# Reading mutations in a nanobody against an archaeal ribosomal subunit interface protein

A lone phenylalanine supplies the only aromatic ring in this site on an archaeal ribosomal subunit interface protein. The rest of the site combines aliphatic residues, glycines, and polar and charged side chains, many of them in loops. The binder is a 123-residue nanobody (VHH).

Target sequence: MAETIKLGGNIELIGFSELDGGSMIILKKIVGSYARKFSDSLKDFENLVLELTGQGNELEINAKLIVGGKETPANAKDKNLFVALDTTLKKLEKEIK

Starting nanobody sequence: EVQLVESGGGLVKPGGSLRLSCAASGFTFSFTGMAWFRQAPGKEREFVSAIIDRGRTHYADSVKGRFTISRDNAKNSLYLQMNSLRAEDTAVYYCARRGPGRLDFTVKSIDYWGQGTLVTVSS

Predicted starting complex, target first:
Amino acid sequence: MAETIKLGGNIELIGFSELDGGSMIILKKIVGSYARKFSDSLKDFENLVLELTGQGNELEINAKLIVGGKETPANAKDKNLFVALDTTLKKLEKEIK
Amino acid sequence: EVQLVESGGGLVKPGGSLRLSCAASGFTFSFTGMAWFRQAPGKEREFVSAIIDRGRTHYADSVKGRFTISRDNAKNSLYLQMNSLRAEDTAVYYCARRGPGRLDFTVKSIDYWGQGTLVTVSS
Repeated sequence: MAETIKLGGNIELIGFSELDGGSMIILKKIVGSYARKFSDSLKDFENLVLELTGQGNELEINAKLIVGGKETPANAKDKNLFVALDTTLKKLEKEIK
Repeated sequence: EVQLVESGGGLVKPGGSLRLSCAASGFTFSFTGMAWFRQAPGKEREFVSAIIDRGRTHYADSVKGRFTISRDNAKNSLYLQMNSLRAEDTAVYYCARRGPGRLDFTVKSIDYWGQGTLVTVSS
């Protein structure tokens, strides 16, 4: 069972337990930037959930943005976590406008 | 500049012990996943052991119970205690830094390698 890490700003991370501290700092900066955009632009922003799956050179970020009880999903794959993360969050951003 | 400098290799008889050290500089060692790999003559570089910044350790099956990885963040140093050494442990041992954004310890996930230190286990 993947461990859930809760961050401030209604952000949940699932499956990030093997990430070292340097990578976690970078992840928090990226996710925080997007979460602030969502919070500022979306009246009923509730939660941003990010799940990391996959292994080796194929990591997948599965995201859910929850606004007014409605879930908007996005995903992306890459060998680099930050590329997969940024791509996924950009997809969410475009879908919400 | 990132530098990884291994030491402690040498000639040892089967059943003996060695302790390898790796001095790290040029990056924030305490935030970084580190590993030991080894390369025997004629073989590909293979994973030996890893330690993440939170202290969790990983070992190849072939070394479990005999090798212990550790780190000293105050000294920016990575260590490998090798006990009960066997002839098949003969190899060049490399200190390795895992690149940012990687969650695996493979040759492809390593962004910096030391020059290596030779360990020879022979009667």

Every structure and outcome here is computed, and none is measured. Residues are numbered sequentially along each chain, without an antibody numbering scheme. Each mutant changes the nanobody and is compared with the parent sequence, meaning the best design so far.

## Mutant 1: Asp104→Thr

Problem: How does Asp104→Thr in CDR3 affect the thermodynamic favourability of binding?

Solution: It is predicted to go down. The mutation removes a negative charge, but neither version can be placed reliably on the target, so contacts offer no explanation. Asp104 stays.

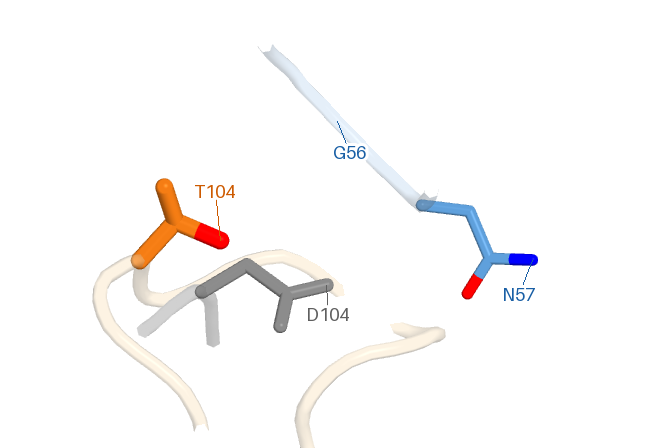
Asp104→Thr, with the old side chain in gray, the new one in orange, and target residues Gly56 and Asn57 in blue. Only one of the repeated predictions is pictured each time, with dashes for its possible hydrogen bonds; some don't hold up in repeat predictions, and the text doesn't count them.

## Mutant 2: Phe31→Leu

Problem: True or false: with Phe31→Leu in CDR1, the nanobody no longer binds as well as the parent sequence.

Solution: False; it is predicted to bind better. The parent has no dependable placement, whereas Leu31 rests against the target's Gly21 and shares a backbone hydrogen bond with its Gly22. These glycines leave the helix backbone exposed, and leucine may fit against it more easily than a rigid ring. Leu31 is carried forward.

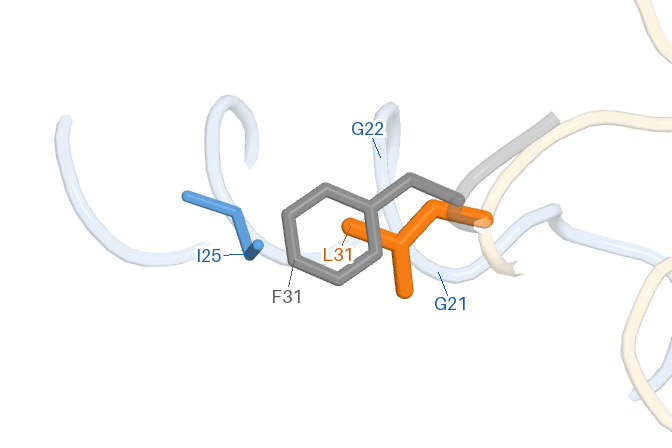
Phe31→Leu, with target residues Gly21, Gly22 and Ile25.

## Mutant 3: Thr32→Ala

Problem: True or false: relative to the parent sequence, Thr32→Ala in CDR1 would favour binding.

Solution: False; predicted binding is about the same. Either residue only grazes the target's Asp20, suggesting that this side chain contributes little. The nanobody's Gly33 loses its backbone hydrogen bond to that aspartate at no evident cost. Thr32 stays.

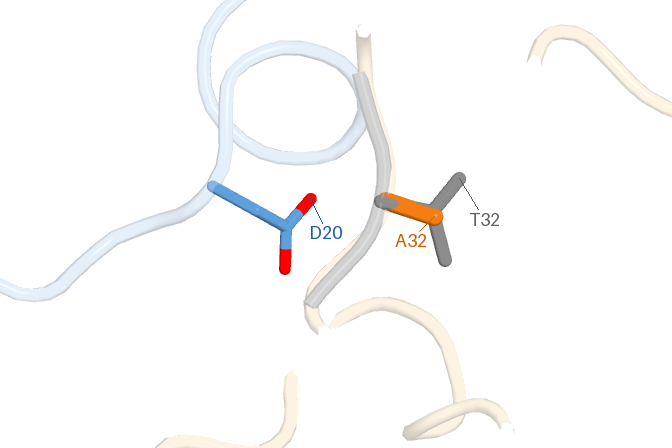
Thr32→Ala, with the target's Asp20.

## Mutant 4: Ile52→Arg

Problem: What does Ile52→Arg in CDR2 do to the favourability of binding?

Solution: It rises sharply in the prediction. Isoleucine merely lies against the target's Glu18, while arginine forms a salt bridge with it and a hydrogen bond to its backbone. Giving this acidic loop residue a positive partner probably explains the gain. Arg52 joins the parent sequence.

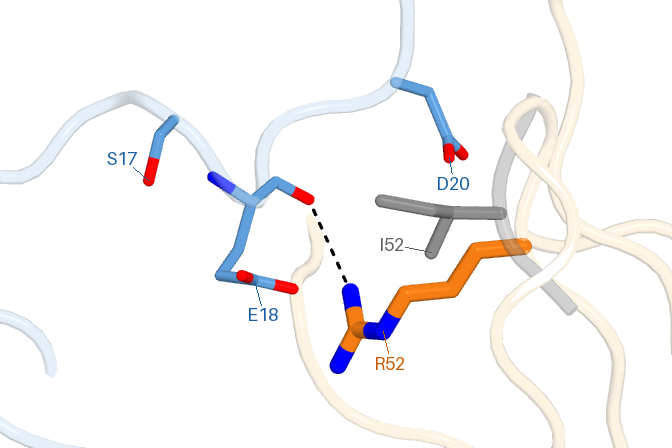
Ile52→Arg, with target residues Ser17, Glu18 and Asp20.

## Mutant 5: Leu31→Met

Problem: True or false: with Leu31→Met in CDR1, the nanobody binds less well than its parent.

Solution: False; it is expected to bind about as well. Methionine keeps leucine's contacts with the target's Gly21 and Gly22 and also reaches its Ile25. Either nonaromatic hydrophobic side chain seems sufficient, and the extra reach brings no clear benefit. Leu31 stays.

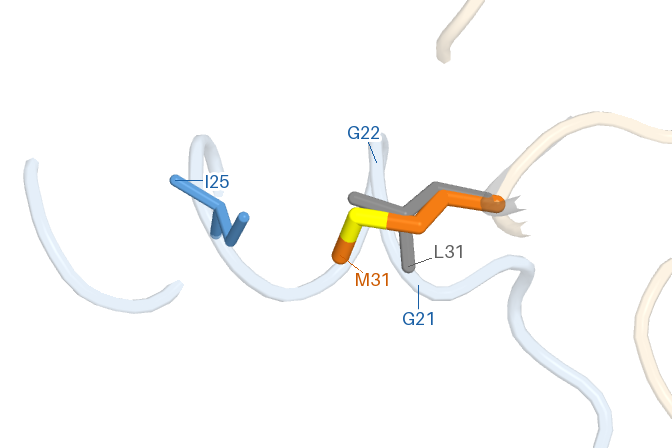
Leu31→Met, with target residues Gly21, Gly22 and Ile25.

## Mutant 6: Asp53→Ser

Problem: True or false: Asp53→Ser in CDR2 would favour binding relative to the parent sequence.

Solution: False; it is predicted to disfavour binding. Asp53 presses against the target's Asp20, despite their like charges, and hydrogen-bonds to the backbone of target Gly21. Serine keeps both contacts, removes the charge and adds hydrogen bonds to Asp20. That looks attractive, so the contacts do not explain the result. Asp53 stays.

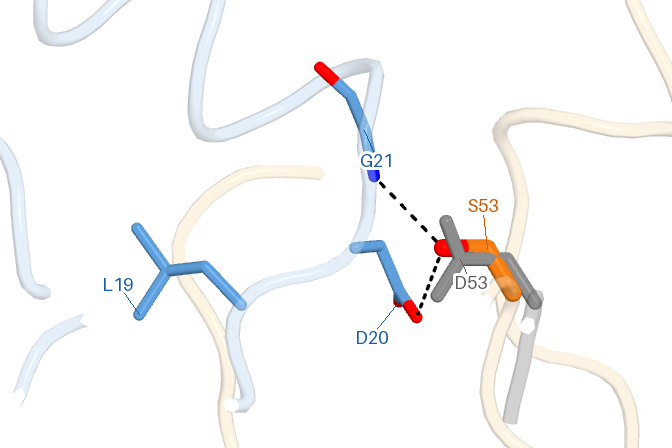
Asp53→Ser, with target residues Leu19, Asp20 and Gly21.

## Mutant 7: Arg54→Lys

Problem: How is the favourability of binding affected by Arg54→Lys in CDR2?

Solution: It is essentially unaffected in the model. Arginine hydrogen-bonds to the backbone of the target's Ser17, whereas lysine only brushes its Leu19. The nanobody's Arg102 also loses a hydrogen bond to target Asn57. Both bonds appear dispensable here. Arg54 is retained.

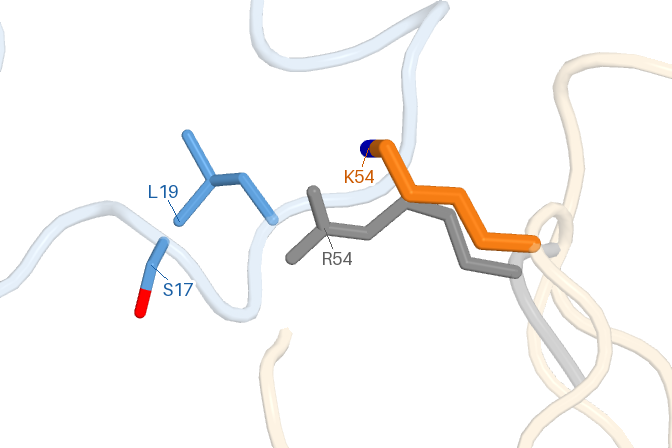
Arg54→Lys, with target residues Ser17 and Leu19.

## Mutant 8: Arg98→Ala

Problem: True or false: with Arg98→Ala in CDR3, the nanobody no longer binds as well as its parent.

Solution: True; it is predicted to bind far less well. Arginine makes a salt bridge with the target's Asp20, and alanine has no lasting contact. Two hydrogen bonds also disappear, from nanobody Arg52 to the backbone of target Glu18 and from the backbone of nanobody Pro100 to target Asn80. Arg98 may therefore both balance a charge and steady the wider interface. It stays.

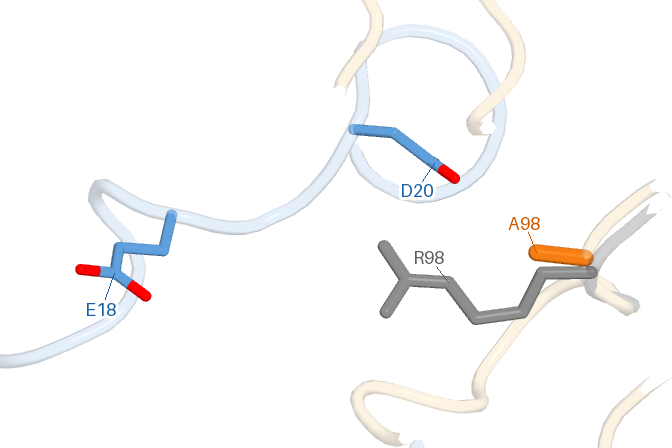
Arg98→Ala, with target residues Glu18 and Asp20.

## Mutant 9: Arg102→Asp

Problem: True or false: relative to the parent sequence, Arg102→Asp in CDR3 would favour binding.

Solution: False; it strongly disfavours modelled binding. Arginine lies against the target's Lys79, although both are positive, and hydrogen-bonds to that residue's backbone and to target Asn57. Aspartate trades all this for a salt bridge with Lys79. Charge pairing apparently cannot replace the contact surface of a larger side chain. The mutation is dropped.

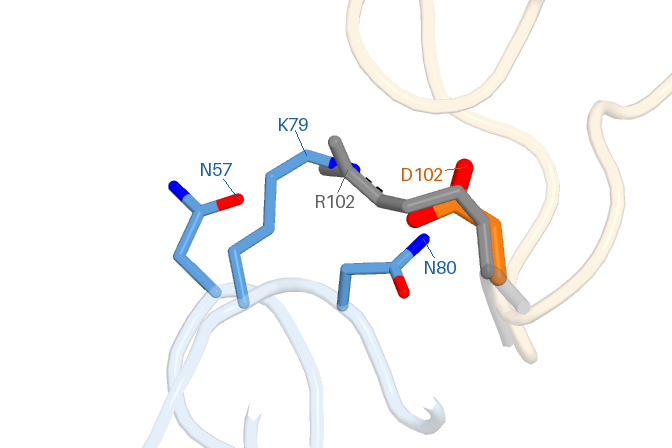
Arg102→Asp, with target residues Asn57, Lys79 and Asn80.

## Mutant 10: Lys108→Glu

Problem: How does the thermodynamic favourability of binding respond to Lys108→Glu in CDR3?

Solution: It is computed to go up. Neither residue holds a stable contact with the target in this comparison, so direct contacts cannot account for the gain. The charge reversal might act through longer-range electrostatics or the shape of CDR3. Glu108 is carried forward.

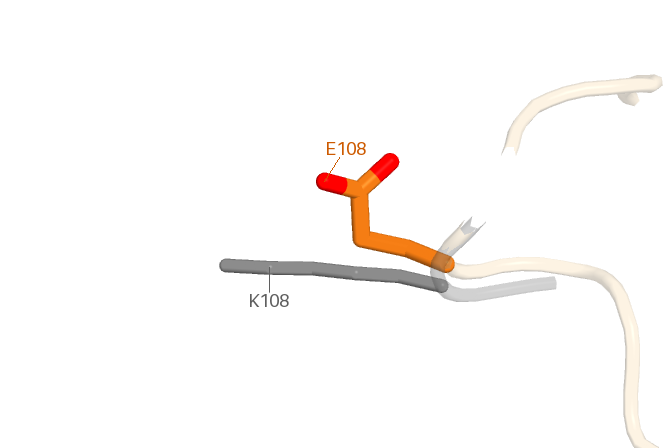
Lys108→Glu, with no target residue near enough to be drawn.

## Mutant 11: Asp53→Ser

Problem: True or false: now that the parent sequence carries Glu108, Asp53→Ser leaves the nanobody binding less well.

Solution: True; predicted binding is weaker. Serine preserves the contacts with the target's Asp20 and Gly21, relieves the like-charge pairing and adds a hydrogen bond from its own backbone to Asp20. The contacts again leave the loss unexplained, but the preference holds in two backgrounds. Asp53 stays.

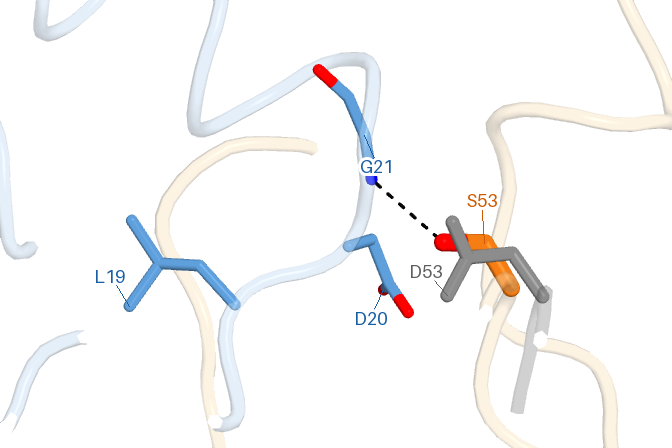
Asp53→Ser, shown with the target's Leu19, Asp20 and Gly21.

## Mutant 12: Arg52→Lys

Problem: True or false: compared with the parent sequence, Arg52→Lys in CDR2 would favour binding.

Solution: False; binding is expected to be about the same. Lysine keeps the salt bridge with the target's Glu18 but loses the hydrogen bond to its backbone. Taken with the isoleucine comparison, this suggests that positive charge matters most here. Arg52 remains.

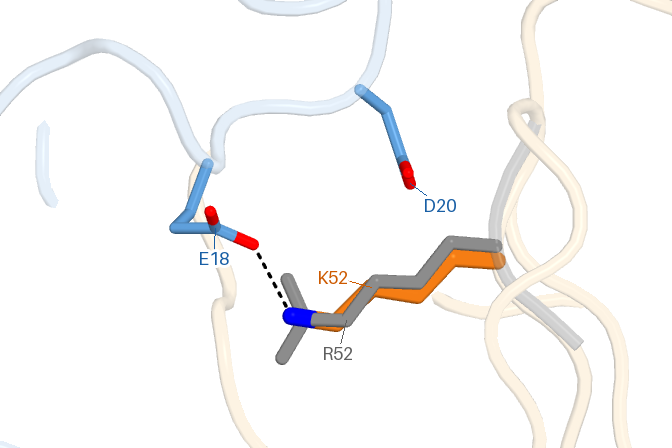
Arg52→Lys, with target residues Glu18 and Asp20.

## Mutant 13: Arg102→Tyr

Problem: What happens to the favourability of binding with Arg102→Tyr in CDR3?

Solution: It is predicted to rise. In this parent, arginine only leans on the target's Lys79. Tyrosine covers both Lys79 and neighbouring Asn80, and the nanobody's Pro100 gains contact with target Ile26. Together with the aspartate mutant, this suggests that broad packing, which a flat ring provides, counts for more than charge. Tyr102 is adopted.

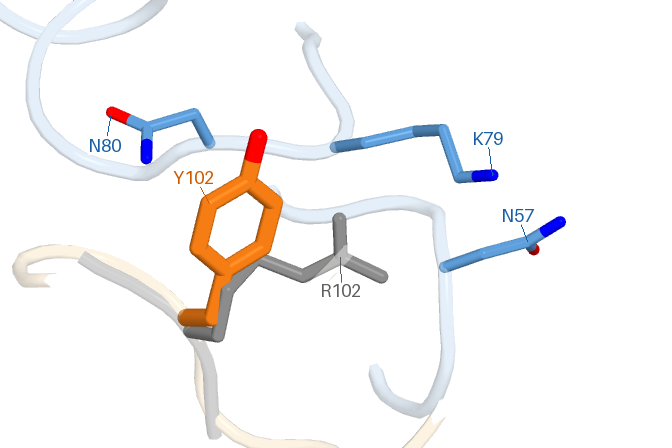
Arg102→Tyr, with target residues Asn57, Lys79 and Asn80.

## Mutant 14: Pro100→Glu

Problem: True or false: with Pro100→Glu in CDR3, the nanobody no longer binds as well as the parent sequence.

Solution: True; it binds less well in the model. Like proline, glutamate touches the target's Ile26 and makes a backbone hydrogen bond to its Asn80. It adds packing against target Gly22 and Ser23 and hydrogen bonds to the latter, while nanobody Asp53 gains a backbone hydrogen bond to target Asp20. Losing proline's rigidity, or partly burying a charge, may outweigh these additions. Pro100 stays.

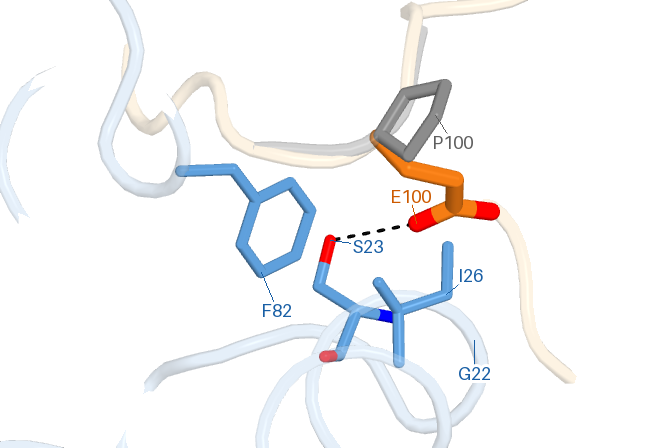
Pro100→Glu, with target residues Gly22, Ser23, Ile26 and Phe82.

## Mutant 15: Asp53→Asn

Problem: True or false: relative to the parent sequence, Asp53→Asn in CDR2 would favour binding.

Solution: False; it is computed to disfavour binding. Asparagine keeps the contacts with the target's Asp20 and Gly21 without the charge. However, nanobody Arg54 loses its hydrogen bond to target Ser17, and nanobody Pro100 parts from target Ile26. Since both neutral replacements fare worse, the carboxylate may help organise the nanobody's loops. Asp53 is kept.

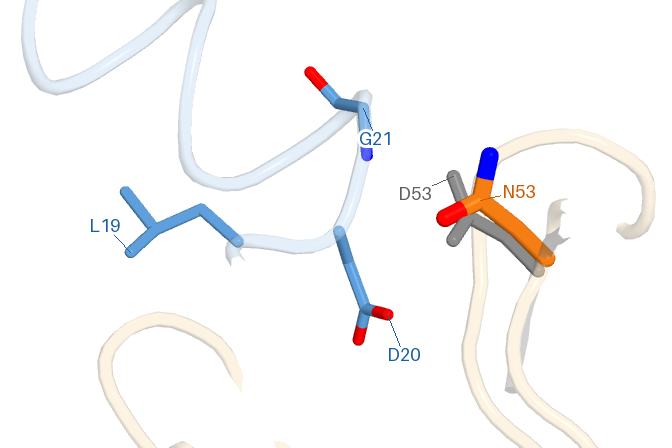
Asp53→Asn, with target residues Leu19, Asp20 and Gly21.

## Mutant 16: Gly101→Tyr

Problem: How does Gly101→Tyr in CDR3 affect the favourability of binding?

Solution: It is predicted to fall steeply. Glycine's backbone hydrogen-bonds to the target's Ser23 and to the backbone of its Leu81. Tyrosine keeps the Leu81 bond and meets target Phe82, but loses the Ser23 bond. Nanobody Pro100 switches its backbone hydrogen bond from target Asn80 to Ser23, and nanobody Asp53 gains one to target Asp20. The ring probably distorts a closely fitted loop. Gly101 stays.

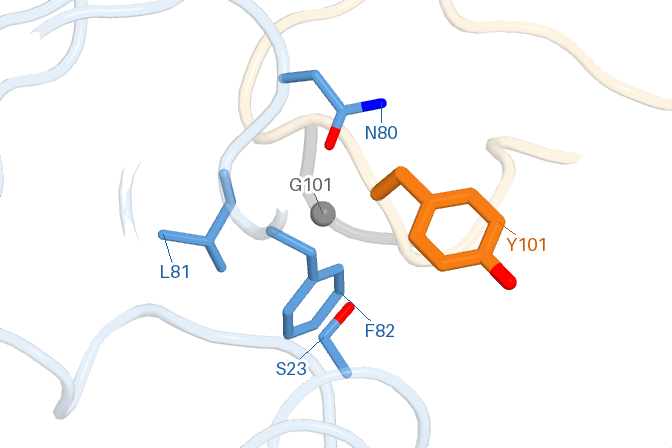
Gly101→Tyr, with target residues Ser23, Asn80, Leu81 and Phe82.

## Phe31→Leu + Ile52→Arg + Arg102→Tyr + Lys108→Glu

The best design of the series carries these four mutations. It is predicted to bind far better than the starting nanobody, and its interface is modelled with confidence.

Final sequence: EVQLVESGGGLVKPGGSLRLSCAASGFTFSLTGMAWFRQAPGKEREFVSAIRDRGRTHYADSVKGRFTISRDNAKNSLYLQMNSLRAEDTAVYYCARRGPGYLDFTVESIDYWGQGTLVTVSS

In this complex, the nanobody's Glu108 forms a salt bridge with target Lys79, a contact absent when the mutation is introduced. Target Glu18 pairs with the nanobody's Arg56, while Arg52 shows no steady contact, so its exact role is uncertain.

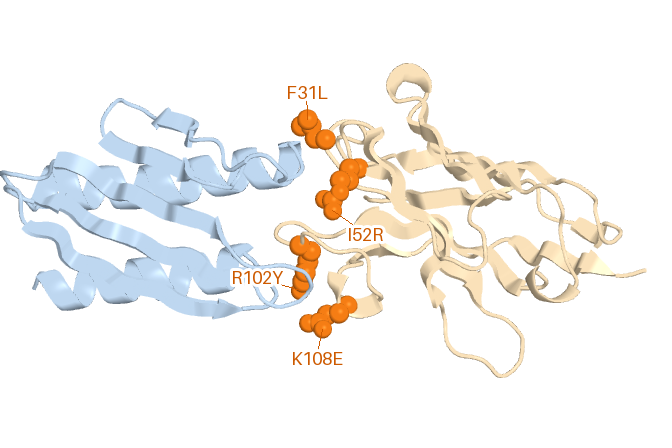
The whole final complex, with the target in pale blue, the nanobody in pale orange and side chains that differ from the start as orange spheres.

## What this target wants from a binder

The predictions favour positive partners for the target's acidic Glu18 and Asp20: arginine at nanobody position 98, and arginine or lysine at 52. They favour leucine or methionine at 31, against the target's helix glycines. In CDR3 they prefer proline at 100, glycine at 101, a broad side chain such as tyrosine at 102, and glutamate over lysine at 108. Nanobody Leu103 contacts target Leu19 and Leu59, although no mutant tests it.

The predictions argue most strongly against alanine at 98, a bulky ring at 101 and a short acid at 102. They also favour keeping Asp53 despite its like-charged neighbour and, on less certain evidence, Asp104. An added hydrogen bond or salt bridge does not by itself mean better predicted binding.